The starting design was a 114-residue nanobody set against a DUF4160 domain-containing protein from Flavobacteriia, whose sequence here may be a single domain.

Target: MPKIAIYKFLTFFIFAYDALNEPPHLHIVKEKGNRQRSAKIWLETFKVAEKGTLNEKELNQAISLIKKNQIILIDSFNKVKNGQKITTIKLK

Starting nanobody: DVQLQESGGGLVQAGGSLRLSCAASGSSLTDYLVGWWRQAPGKEREFVARIDRDGSIDLADSVKGRFTISIDSAENTLALQMNRLKPEDTAVYYCFAYNGVLYWGQGTQVTVSS

Numbering runs sequentially along each chain, with no antibody scheme. All structures here were modelled, and every effect on binding reflects a computed interface score rather than an experiment.

The nanobody sat mainly along a target helix. Its CDR3 residues F96, Y98 and L102 and framework residue W104 gathered around the target's I71. Framework residue W37 lay against the target's N69 and I72, and F47 against K68. Hydrogen bonds ran from the binder's R50 to the backbone of target K67, and from its Y98 to target E44. This was the initial working design, the best so far, against which a variant was judged.

## Trial 1: positions 50 and 52

R50->M + D52->N altered CDR2, where R50 bonded to the target's K67 backbone and D52 grazed its E44. The variant was predicted to bind more weakly and could not be placed reliably. Methionine cannot replace arginine's hydrogen bond, a plausible cost, though the two substitutions were not separated.

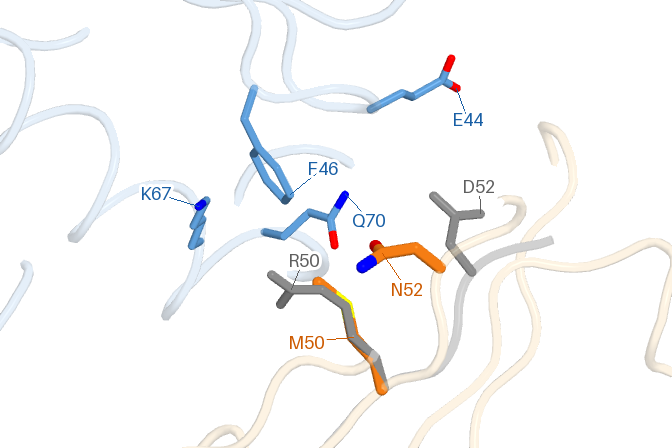
R50->M + D52->N, laid onto the earlier pose near target E44, F46, K67 and Q70, with old side chains gray, new ones orange and target residues blue. Each close-up shows one of several predicted models, with close polar atoms joined by dashes; the text follows the consensus of the predictions, so the two can differ.

## Trial 2: position 96

F96->N replaced a ring that rested on the target's I71. The result was a poorer predicted binder with an uncertain pose. A polar amide probably makes a poor partner for isoleucine, whose side chain offers no hydrogen bonds.

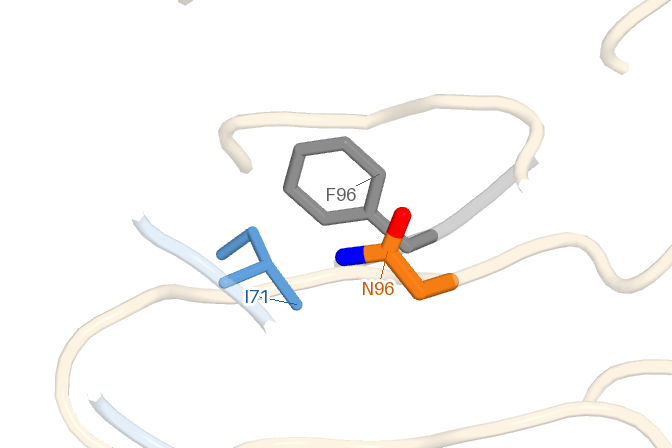
F96->N beside target I71.

## Trial 3: position 96

F96->Y added a hydroxyl to the same ring over target I71. Predicted binding was essentially unchanged, and the working design kept F96. Tyrosine still lay against I71, suggesting that the ring supplied the contact and the hydroxyl added little.

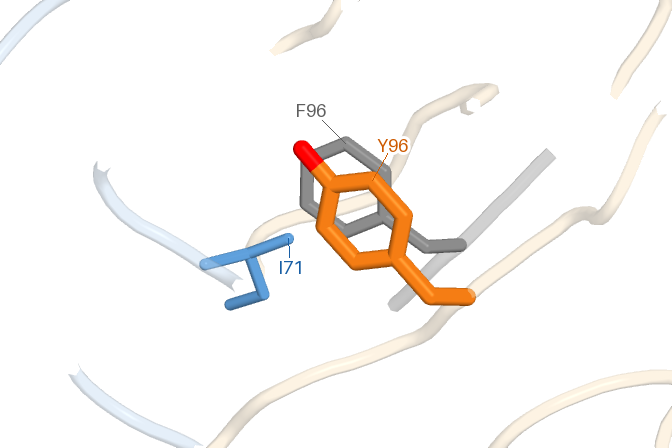
F96->Y next to target I71.

## Trial 4: positions 98 and 102

In Y98->H + L102->F, the outgoing tyrosine had bonded to target E44 and touched I71 and I74, while the leucine had touched I71 and D75. The pair was inferior by the score, and no dependable pose emerged. Histidine is more polar than tyrosine and phenylalanine bulkier than leucine, so either might have disturbed the fit around I71.

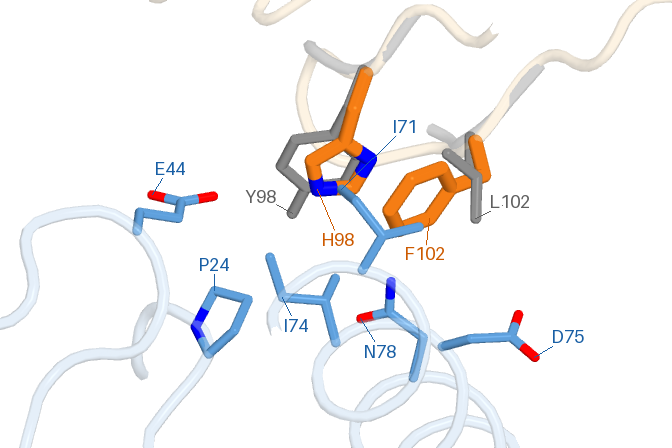
Y98->H + L102->F, laid onto the earlier pose near target E44, I71, I74 and D75.

## Trial 5: position 98

Y98->S removed the ring spanning the target's E44, I71 and I74. This was predicted to weaken binding, and the placement became unclear. Serine keeps a hydroxyl, but is probably too short to reach E44 or cover the isoleucines.

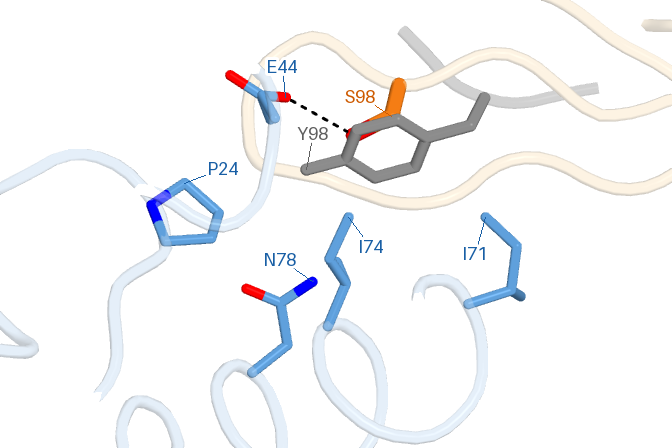
Y98->S with target E44, I71 and I74.

## Trial 6: positions 96 and 98

F96->M + Y98->F changed both CDR3 rings on target I71, including the one bonded to E44. The variant was a poorer predicted binder, with no settled pose. Both newcomers are hydrophobic, so that property alone was evidently insufficient. The lost hydroxyl or methionine's flexibility could have been responsible.

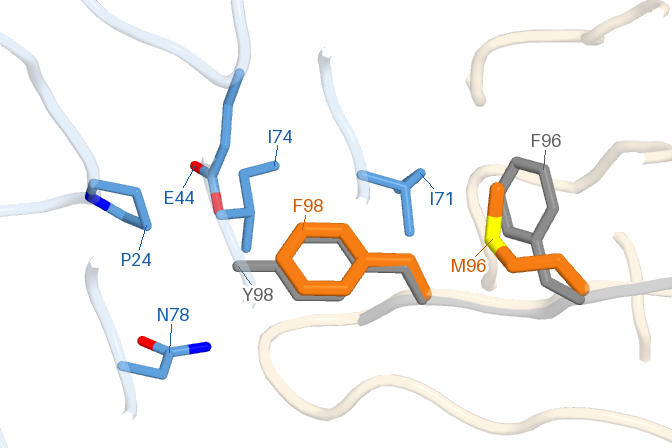
F96->M + Y98->F, laid onto the earlier pose near target E44, I71 and I74.

## Trial 7: position 98

Y98->L put an aliphatic side chain where tyrosine had met the target's E44, I71 and I74. It was predicted to bind more weakly and could not be positioned with confidence. In these surroundings, leucine perhaps fitted too poorly to repay the loss of the ring and its hydrogen bond.

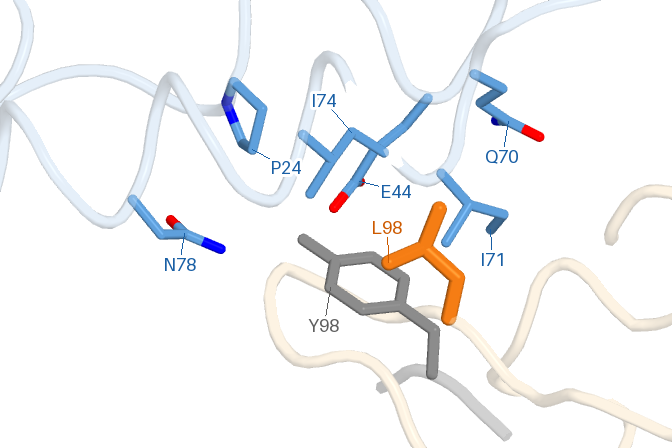
Y98->L among target E44, I71 and I74.

## Trial 8: positions 96 and 102

F96->L + L102->A shrank two side chains on target I71, the latter also touching D75. Together they were inferior by the score, leaving the pose in doubt. Reduced coverage of I71 is a reasonable explanation, though neither substitution was tested alone.

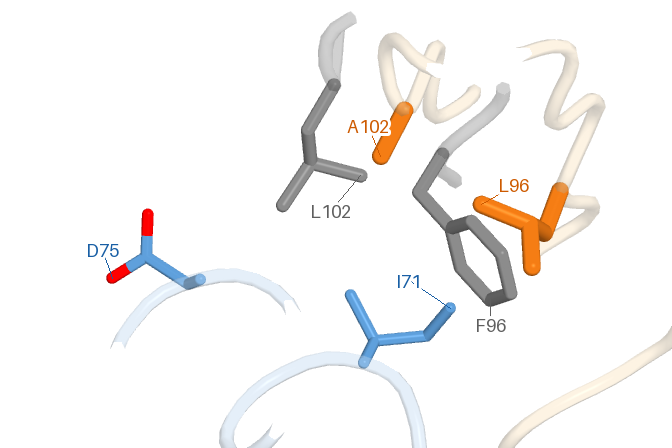
F96->L + L102->A near target I71 and D75.

## Trial 9: position 100

G100->L added a side chain at a CDR3 position with no consistent target contact. The variant was predicted to bind more tightly and became the working design. L100 only brushed the target's N78, which hardly explains the gain. Replacing a flexible glycine may have steadied the loop.

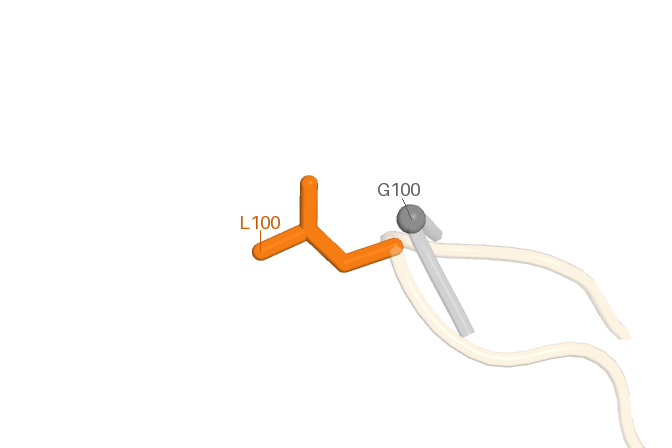
G100->L, with no target residue close enough to be drawn.

## Trial 10: positions 33 and 98

L33->F + Y98->I combined a change in CDR1, where leucine grazed target Q70 and I71, with removal of the tyrosine on E44, I71 and I74. The result was a much poorer predicted binder than the working design, and its pose was unreliable. This trial alone could not apportion the loss between added bulk at 33 and the missing tyrosine.

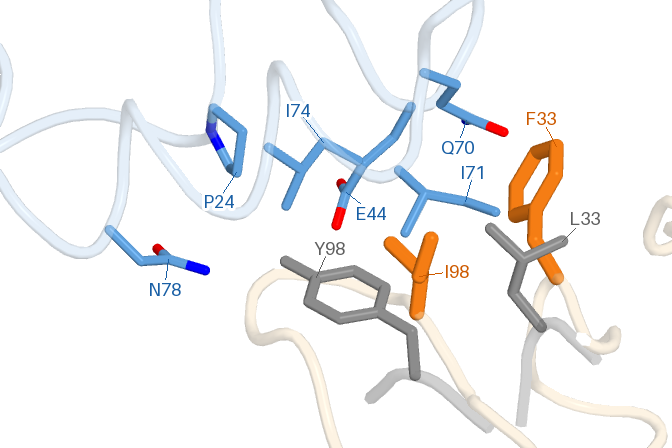
L33->F + Y98->I near target E44, Q70, I71 and I74.

## Trial 11: position 33

L33->F alone enlarged the residue lightly touching target Q70 and I71. It was predicted to weaken binding greatly, again without a trustworthy pose. The ring may have crowded the helix or the neighbouring binder loops. This substitution could therefore have accounted for the previous loss, leaving the effect of Y98->I open.

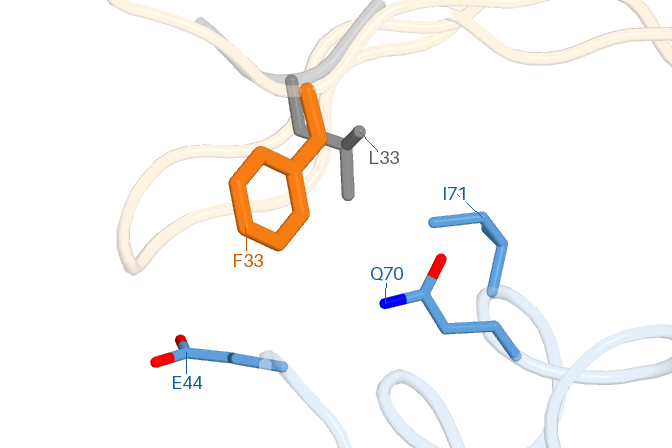
L33->F beside target E44, Q70 and I71.

## Trial 12: positions 98 and 102

Y98->F + L102->I removed the hydroxyl bonded to target E44 and reshaped the side chain on I71 and D75. The pair was far inferior by the score, and its placement was unresolved. The missing bond or isoleucine's different branching may have mattered. Substitutions that look conservative can still be costly at an interface.

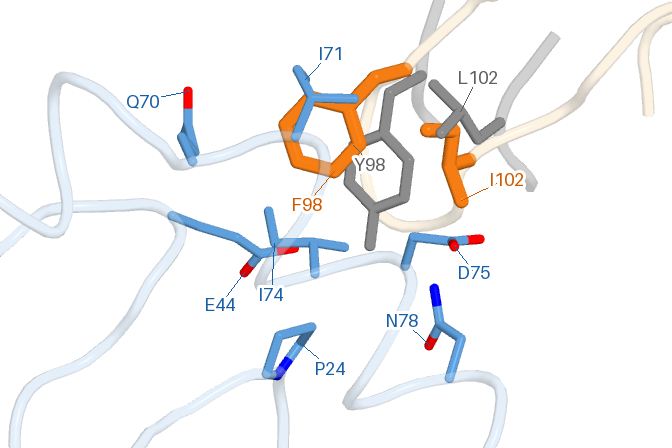
Y98->F + L102->I near target E44, I71, I74 and D75.

## Trial 13: positions 96 and 98

F96->P + Y98->I replaced both CDR3 rings on target I71, giving up tyrosine's means of bonding to E44. The variant was predicted to bind more tightly and became the working design, retaining L100.

P96 touched I71, while I98 lay against I71, I74 and D75. The binder's N99 and L100 gained backbone hydrogen bonds to target N78, and its F47 regained contact with K68. R50 lost its bond to the K67 backbone, now bonding to Q70 and resting on F46. Proline and isoleucine both restrict backbone motion, so together they may have shaped CDR3 to follow the helix. Neither can be credited alone.

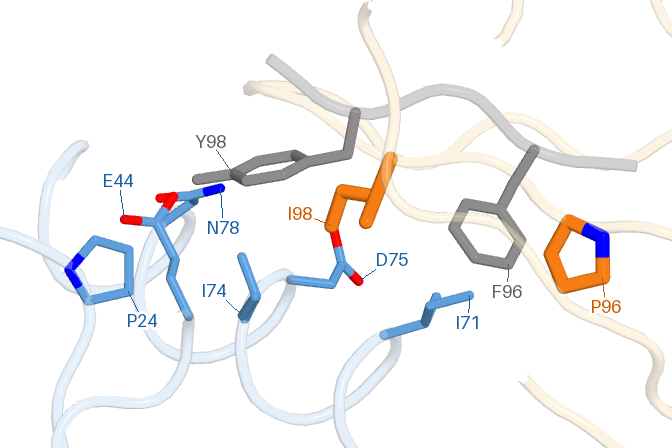
F96->P + Y98->I with target E44, I71, I74, D75 and N78.

## Trial 14: position 50

R50->T shortened the residue that now reached the target's F46 and Q70. The variant was predicted to bind much more weakly, with no clear pose. Threonine can form hydrogen bonds, but probably not across the distance arginine spanned.

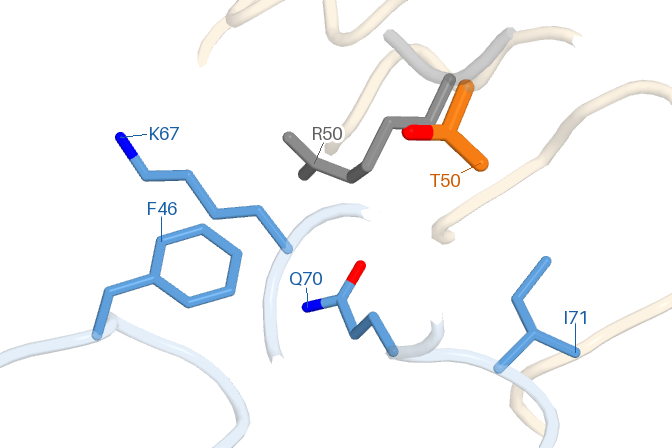
R50->T, laid onto the earlier pose near target F46, K67 and Q70.

## Trial 15: position 96

P96->K exchanged the proline on target I71 for a long, charged side chain. This was far inferior by the score, and the model gave no firm placement. As with asparagine earlier, a polar group probably suited this hydrophobic spot badly, and any stiffening from proline was also lost.

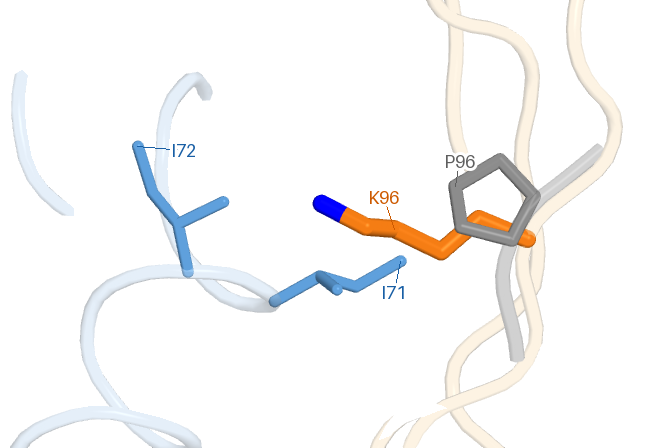
P96->K, laid onto the earlier pose near target I71 and I72.

## Trial 16: position 50

R50->N put a neutral amide in place of the arginine on target F46 and Q70. It made a much poorer predicted binder, whose pose was uncertain. Alongside the threonine result, this suggests that polarity alone could not substitute for arginine's reach or charge.

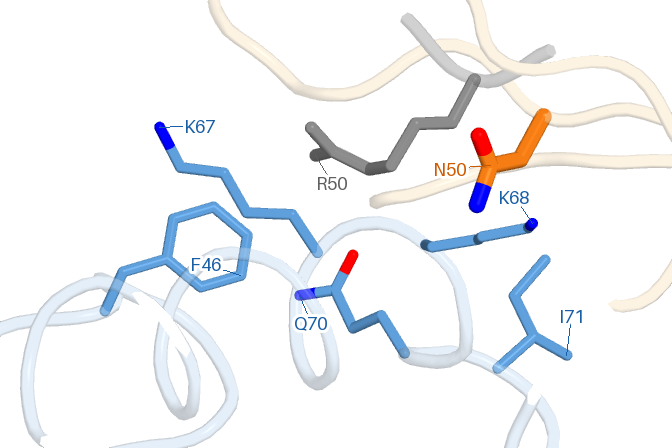
R50->N near target F46, K67 and Q70.

## Trial 17: positions 33 and 98

L33->F + I98->H changed a leucine skimming target Q70, I71 and I74, and an isoleucine seated on I71, I74 and D75. The pair was predicted to weaken binding sharply and could not be placed securely. L33->F had already been costly alone, so little can be concluded about histidine.

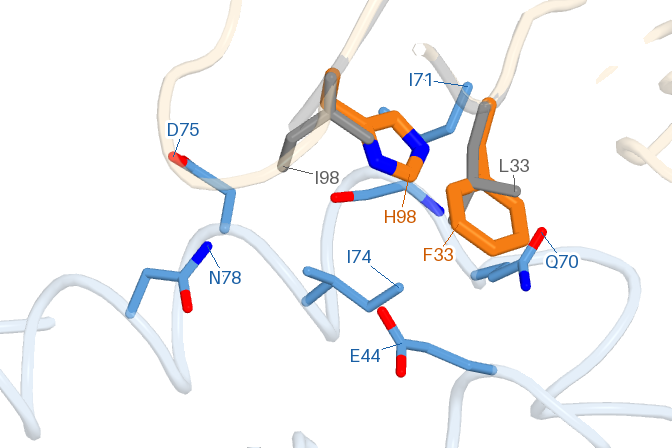
L33->F + I98->H, laid onto the earlier pose near target Q70, I71, I74 and D75.

## Trial 18: position 102

L102->N swapped the leucine on target I71 and D75 for a polar residue of similar size. The variant was predicted to bind far more weakly and lacked a convincing pose. Although D75 could accept a hydrogen bond, nonpolar coverage of I71 seems to have mattered more.

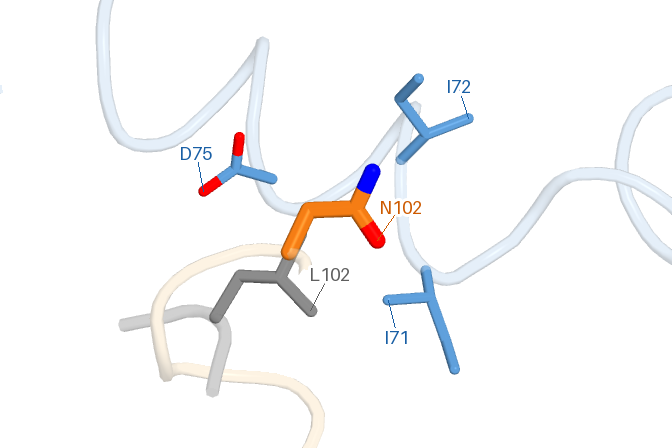
L102->N near target I71, I72 and D75.

## Trial 19: position 35

G35->S added a small side chain in CDR1, where glycine only just reached target I71. The variant was far superior by the score and became the working design. S35 itself still only grazed I71, but the binder's R50 recovered its bond to the target's K67 backbone and gave up the one to Q70. Serine may have firmed up the binder's surface or helped orient R50, although the contacts do not fully explain so large a gain.

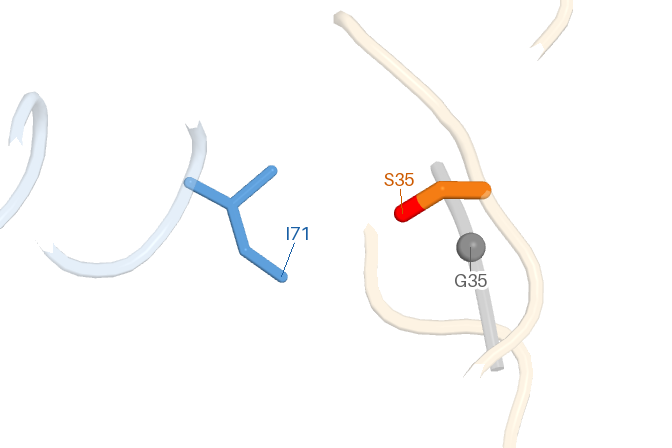
G35->S beside target I71.

## The resulting design

The best design carried G35->S + F96->P + Y98->I + G100->L. It was predicted to bind far more tightly than the start, with a confidently modelled interface.

Final nanobody: DVQLQESGGGLVQAGGSLRLSCAASGSSLTDYLVSWWRQAPGKEREFVARIDRDGSIDLADSVKGRFTISIDSAENTLALQMNRLKPEDTAVYYCPAINLVLYWGQGTQVTVSS

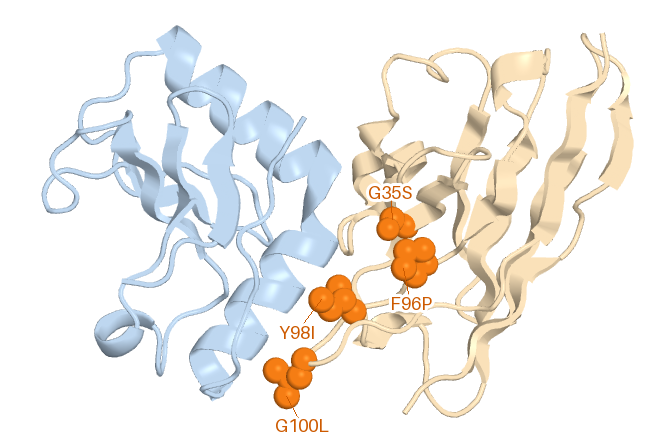
The whole final complex, with the target pale blue, the binder pale orange and side chains that differ from the start as orange spheres.

## What this target wants

The predictions favor a closely fitted hydrophobic surface around the target's I71, supplied in the final design by the binder's W37, P96, I98, L102 and W104. W37 also covered target N69 and I72, and F47 lay against K68, though these framework residues were never varied. In CDR3, the predictions favor leucine at 102 and the pairing of proline at 96 with isoleucine at 98, which was accompanied by backbone bonds from N99 and L100 to target N78. The starting hydrogen bond to target E44 was dispensable in that combination.

Around this core, the predictions favor arginine at 50, reaching the target's F46 and K67 backbone. The final model also had salt bridges from binder D58 to target K67 and from binder E44 to target K92, neither tested by substitution. Serine at 35 and leucine at 100 were preferred to glycine despite making little side-chain contact.

The predictions argue against asparagine or lysine at 96, asparagine at 102, short polar residues at 50, phenylalanine at 33, and replacing Y98 with serine or leucine while F96 remains. Near I71, they appear to favor side chains whose shapes fit together, with hydrophobicity alone not being enough.